User: The target is a bacterial integron gene cassette protein.

Target sequence: MRVILRNPHADDGRDFQYSLTVGREYEVLGLCIDSFRLLNDKDEPILYDTCCFEVSDAAEPEFWVSHDSEEGERYAHPAEWSRPGYFEDWHDGVPAVVACFWRDLERLYPWTAAERRTRRCT

Starting binder sequence: HSLAEEAAEEIKKLSDDGDYEGVSARAMGDIFLRLAKHIKDLKEFAKQVIELLGLENDPKMAEKIDDLVKSAKERYLILKALQ

Here is the predicted structure of the unmutated complex.
């Protein structure tokens, strides 16, 4: 699944241009309610409001494990990233989690991994 | 008082003189998790927490807090589904 940033302002007025670029295409790493998890321009796996994006490729990865809340709120990620507290531990720099994140990214999202190696070397 | 005021007060207590970068993401996420079933508007809640901590001009910390609020709601839903 791929999306393009069109509107950098969230519904609540926050600006996403700190970590994203308008017009840039991002591969969706997962869904959390009304947010896309993206590898941002700083190589961080962060949630961003879906309303800010145009969907350029709507095909969802077959390896996503999907769940709905009682209110119909959907979340979908690779099974290993659905462990409770995974992204909190990533934010804390827990070495095993950071290492597993990069290993899983290379395996599951080869387009993003290749794109970062070839198009955005700085 | 609001849910955002409760969360901001707990985060302030964990901080070292308002150094929120030094507060563990897991600790902040645990606060948000405890409140998760009562939060009706995640975006407004996150915005209010950011404002109450004085972080509206710190895009790194504002982005981190927003991500942690959403991640904690996801954690709540995953844990609820296991019951």

Advisor: All structures and binding outcomes here are computed predictions, not measurements.

User: What does Glu74Asp do in the binder's fourth helix?

Advisor: Predicted binding is about unchanged, so the starting design remains the current lead. The shorter acid still rests against target Tyr75 and trades a hydrogen bond to target His77 for one to His67, apparently an even exchange.

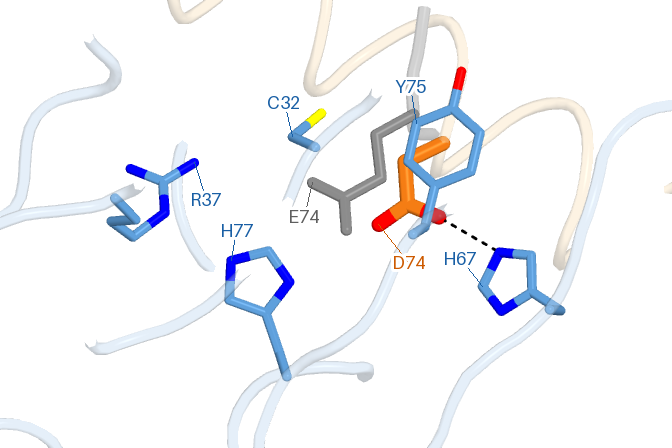
Glu74Asp, with the old side chain in gray, the new in orange, and target residues including His67, Tyr75 and His77 in blue. Throughout, dashed lines are the polar contacts of just the one model drawn; the text counts only contacts that most of the models share.

User: And Gly29His, in the second helix?

Advisor: It gives a predicted loss. Glycine only grazes target Glu88, whereas histidine presses against it, and binder Ser24, Arg26 and Glu74 each lose a hydrogen bond. There may be too little room here for a large side chain.

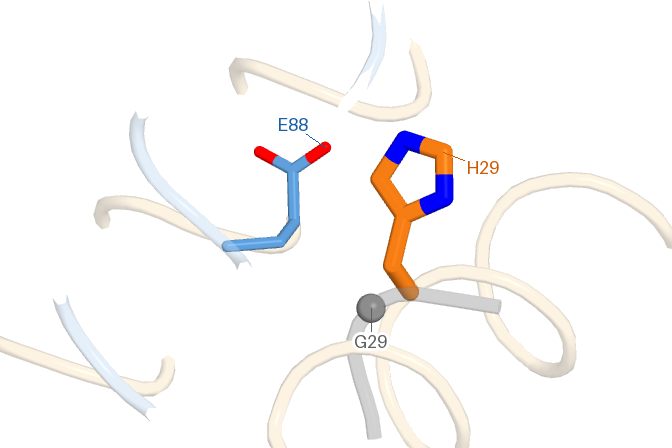
Gly29His beside target Glu88.

User: How does Lys70Arg fare in the fourth helix?

Advisor: The prediction stays level, and lysine is retained. Arginine preserves the contacts with target Ser35 and Leu47, adds Cys32, and moves the salt bridge from target Asp49 to Asp34. Either long, positive side chain seems to suit this spot.

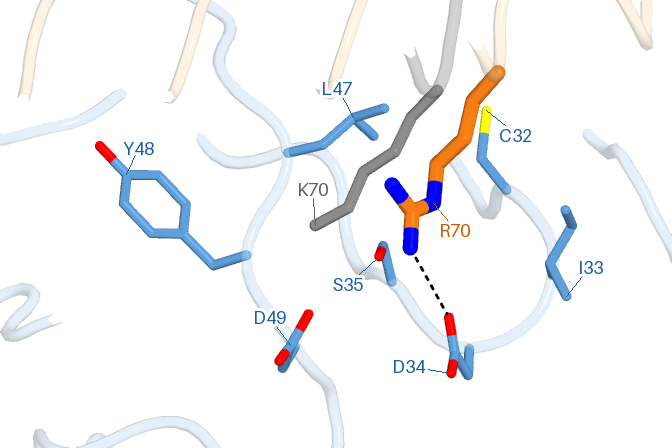
Lys70Arg among target Cys32, Asp34, Ser35, Leu47 and Asp49.

User: What about the next position, Ser71Asp?

Advisor: This is a predicted gain, and the design becomes the current lead. Serine's hydrogen bond to target Arg37 gives way to a salt bridge. That charge pairing probably outweighs the cost of placing an acid near target Glu88.

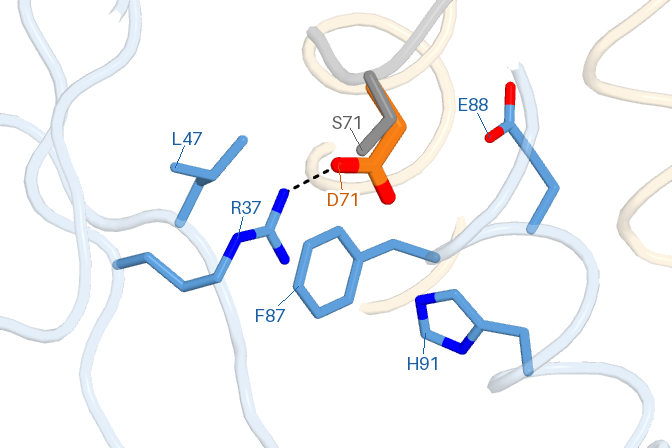
Ser71Asp with target Arg37, Leu47 and Glu88.

User: What happens with Ala25Leu in the second helix?

Advisor: A large loss is predicted. Like alanine, leucine touches target His91 and hydrogen bonds through its backbone to target Asp92. However, binder Lys64 and Leu68 both lose contact with that histidine, suggesting that the added bulk disturbs how the fourth helix sits.

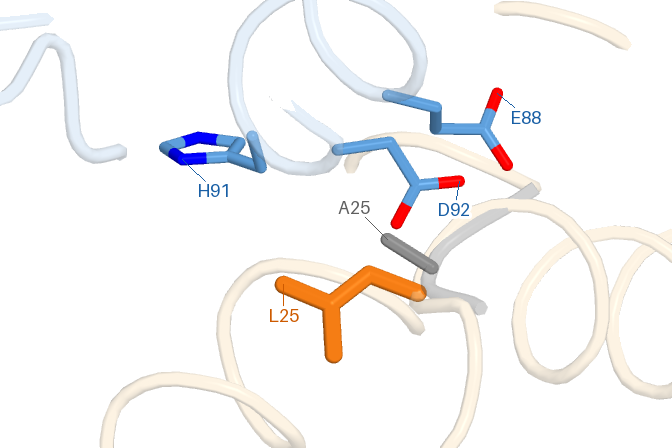
Ala25Leu near target Glu88, His91 and Asp92.

User: And Gly29Arg, in that same helix?

Advisor: The design suffers a large predicted loss. Arginine lies against target Glu88, which glycine hardly reaches, but forms no salt bridge with it. Binder Ser24 and Glu63 also lose hydrogen bonds. As with histidine, crowding is a plausible cause, and a nearby opposite charge does not rescue it.

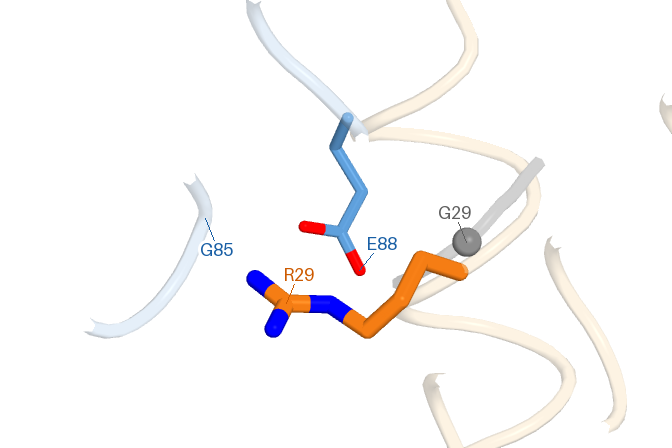
Gly29Arg beside target Gly85 and Glu88.

User: What comes of pairing Glu56Gln, in a loop, with Asp67Asn, in the fourth helix?

Advisor: Together they bring a predicted gain, and both join Ser71Asp in the current lead. Binder position 56 has no stable target contact before or after. Asn67 keeps aspartate's packing against target Ile46 and its hydrogen bonds to target His91 and the Leu47 backbone, so these contacts do not explain the gain. Removing two negative charges may help against a surface rich in acids, but neither substitution can be credited alone.

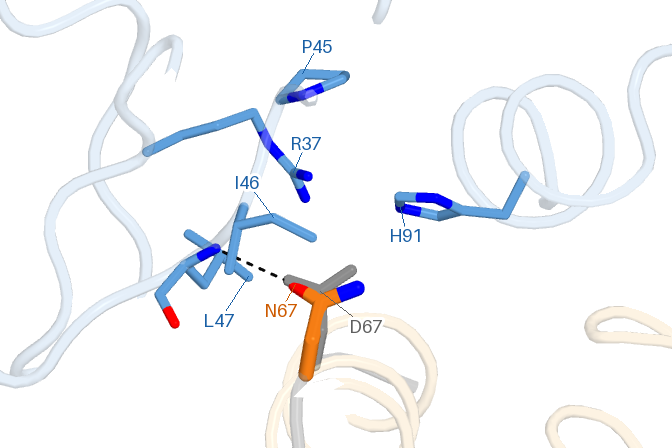
Asp67Asn with target Ile46, Leu47 and His91.

User: How about Ala72Phe in the fourth helix?

Advisor: The predicted loss is large. Both residues merely brush target Glu88, so the ring adds little interface, while binder Ala25 loses contact with target His91 and binder Pro59 with target Tyr18. Accommodating the ring may shift the binder's helices.

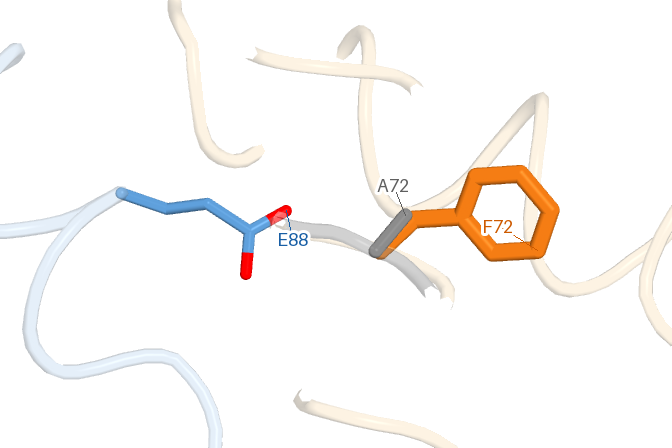
Ala72Phe near target Glu88.

User: What do Glu63Arg and Leu77Ile do together in that helix?

Advisor: They produce a predicted loss. Arginine gives up glutamate's hydrogen bonds to target Ser19 and Tyr48, though it still lies against the tyrosine. Isoleucine keeps leucine's contact with target Tyr75 but exchanges target Ile33 and Glu73 for Ser69. This design alone cannot separate the two effects.

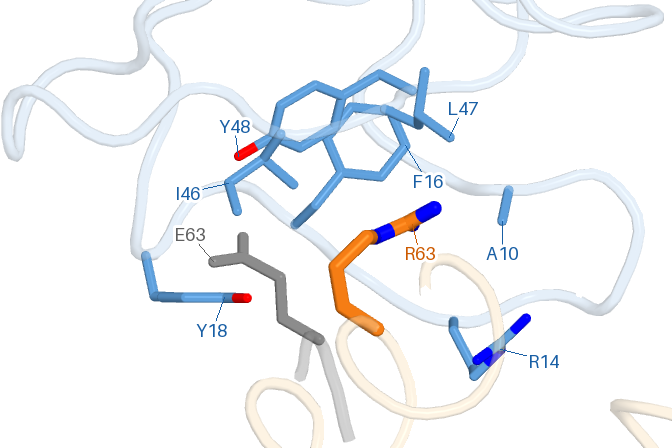
Glu63Arg with target Phe16, Ile46 and Tyr48.

User: And Ile78Gln, toward the end of that helix?

Advisor: It comes out as a predicted loss. Isoleucine nestles among target Tyr75, His77, Ser82 and Pro84. Glutamine gains a hydrogen bond to that serine's backbone but loses the histidine contact. A patch lined with rings probably favors a branched, nonpolar side chain over a flexible amide.

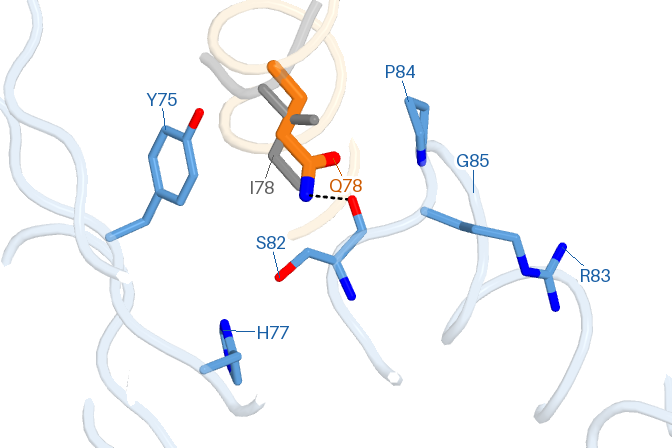
Ile78Gln among target Tyr75, His77, Ser82 and Pro84.

User: What about Ala46Gln in the third helix with Leu79Met in the fourth?

Advisor: Neither a gain nor a loss is predicted, and the pair is not carried forward. Binder position 46 only skims target Arg14 with either residue, and methionine covers target Pro84 as leucine does, preserving a nonpolar contact.

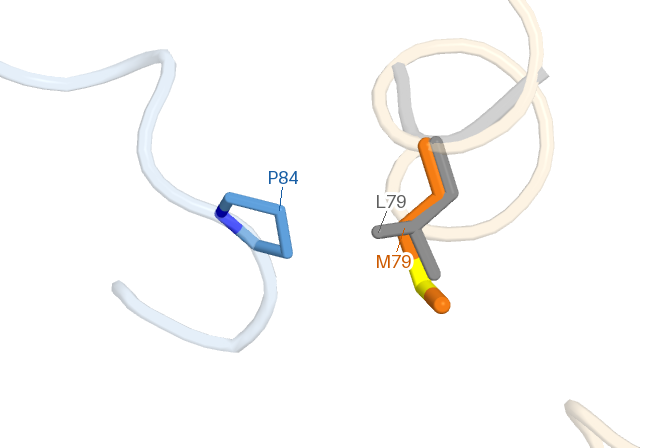
Leu79Met beside target Pro84.

User: How does Arg26Ile in the second helix fare with Asn67Val in the fourth?

Advisor: The pair shows a predicted loss. Isoleucine retains the backbone hydrogen bond to target Asp92 and touches Glu88, but forfeits arginine's salt bridge to target Asp89. Valine rests against target Ile46 and His91 without asparagine's hydrogen bonds. Both replace polar interactions with packing, and either or both could be responsible.

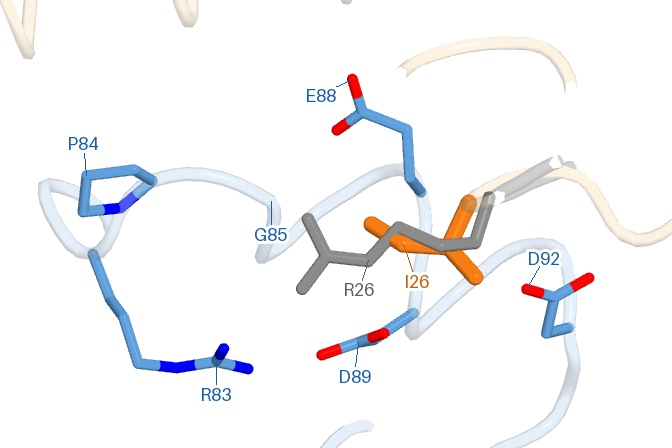
Arg26Ile near target Glu88, Asp89 and Asp92.

User: What does Glu63Arg do by itself?

Advisor: Alone, it is also a predicted loss. Arginine makes a salt bridge with target Asp49 and a hydrogen bond to the Leu47 backbone, but glutamate's bonds to target Ser19 and Tyr48 disappear, as does the salt bridge from binder Asp66 to target Arg14. The new interactions apparently fail to repay the old ones. This substitution could account for the earlier paired loss, leaving the effect of Leu77Ile unresolved.

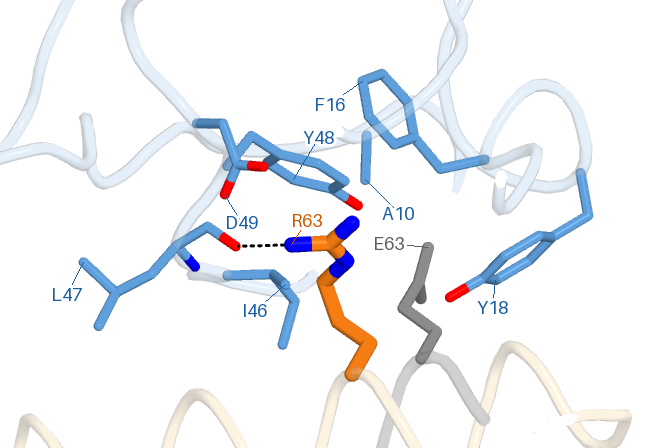
Glu63Arg with target Phe16, Leu47, Tyr48 and Asp49.

User: And Glu74Lys in the fourth helix?

Advisor: Reversing this charge leads to a predicted loss. In the current lead, glutamate forms a salt bridge with target Arg37, hydrogen bonds to His77 and touches Cys32. Lysine only leans on target Tyr75. Since aspartate is tolerated in the starting design, negative charge seems to matter more here than length.

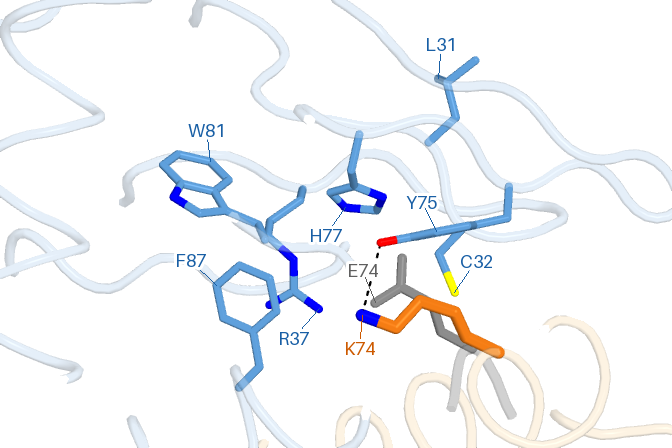
Glu74Lys among target Cys32, Arg37, Tyr75 and His77.

User: What happens with Asp71Leu, a turn away?

Advisor: Predicted binding holds about steady, so aspartate stays. Leucine loses the salt bridge to target Arg37 but packs against target Leu47, Phe87 and Glu88. Nonpolar contact and relief from repulsion by that glutamate may compensate, offering another way to fill the site.

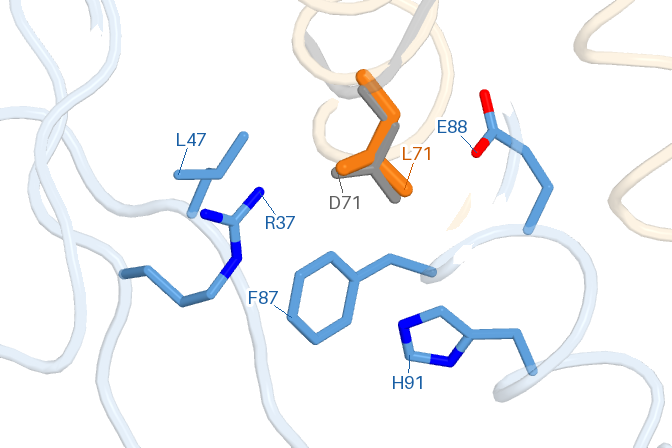
Asp71Leu with target Arg37, Leu47, Phe87 and Glu88.

User: And Ser24Gln, in the loop before the second helix?

Advisor: It makes no appreciable predicted difference and is not kept. Glutamine reaches target Asp92, which serine scarcely contacts in the current lead, but the extra packing appears to add little.

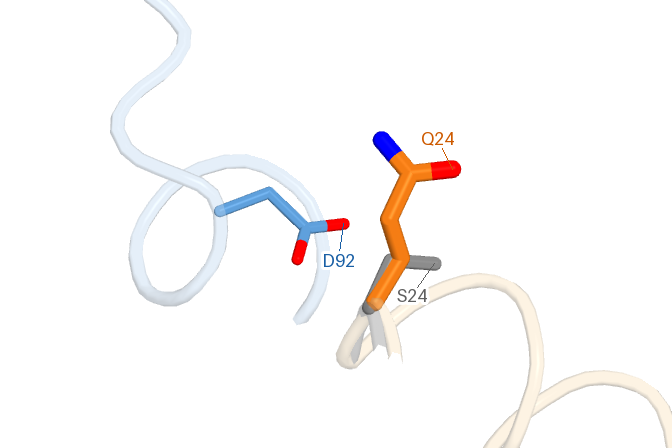
Ser24Gln beside target Asp92.

User: Which design is best overall?

Advisor: The one carrying Glu56Gln, Asp67Asn and Ser71Asp. It shows a large predicted gain over the start, and its interface is modelled with confidence.

Final sequence: HSLAEEAAEEIKKLSDDGDYEGVSARAMGDIFLRLAKHIKDLKEFAKQVIELLGLQNDPKMAEKIDNLVKDAKERYLILKALQ

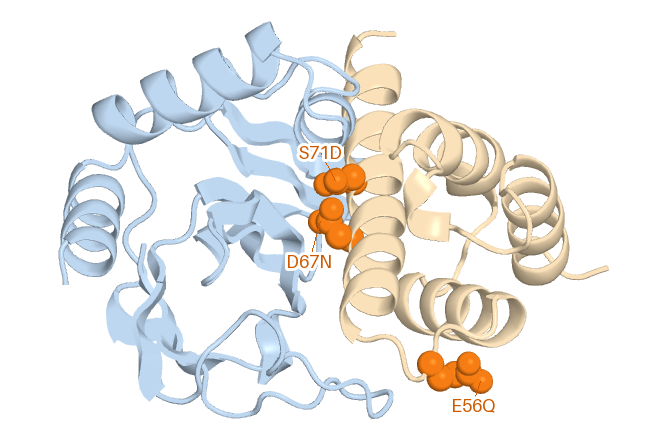
The final complex, with the target in pale blue, the binder in pale orange and the substituted side chains as orange spheres.

User: What does this target want from a binder?

Advisor: The predictions favor an interface carried mainly by the binder's fourth helix, with support from the second. They favor an acid at binder position 74, near target Arg37 and His77, and at 71 either aspartate to pair with that arginine or leucine to pack nearby. Binder position 63 suits glutamate, bonding to target Ser19 and Tyr48, while 70 accepts lysine or arginine. Nonpolar isoleucine is preferred at binder position 78, against target Tyr75 and Pro84.

Neutral amides at binder positions 56 and 67 are favored as a pair. So is keeping binder Arg26 and Asn67, with their polar links to target Asp89, Leu47 and His91.

The predictions argue against bulky residues in place of binder Ala25, Gly29 and Ala72, positive charge at 63 or 74, and glutamine at 78. A new contact is unlikely to help if making it displaces those already in place.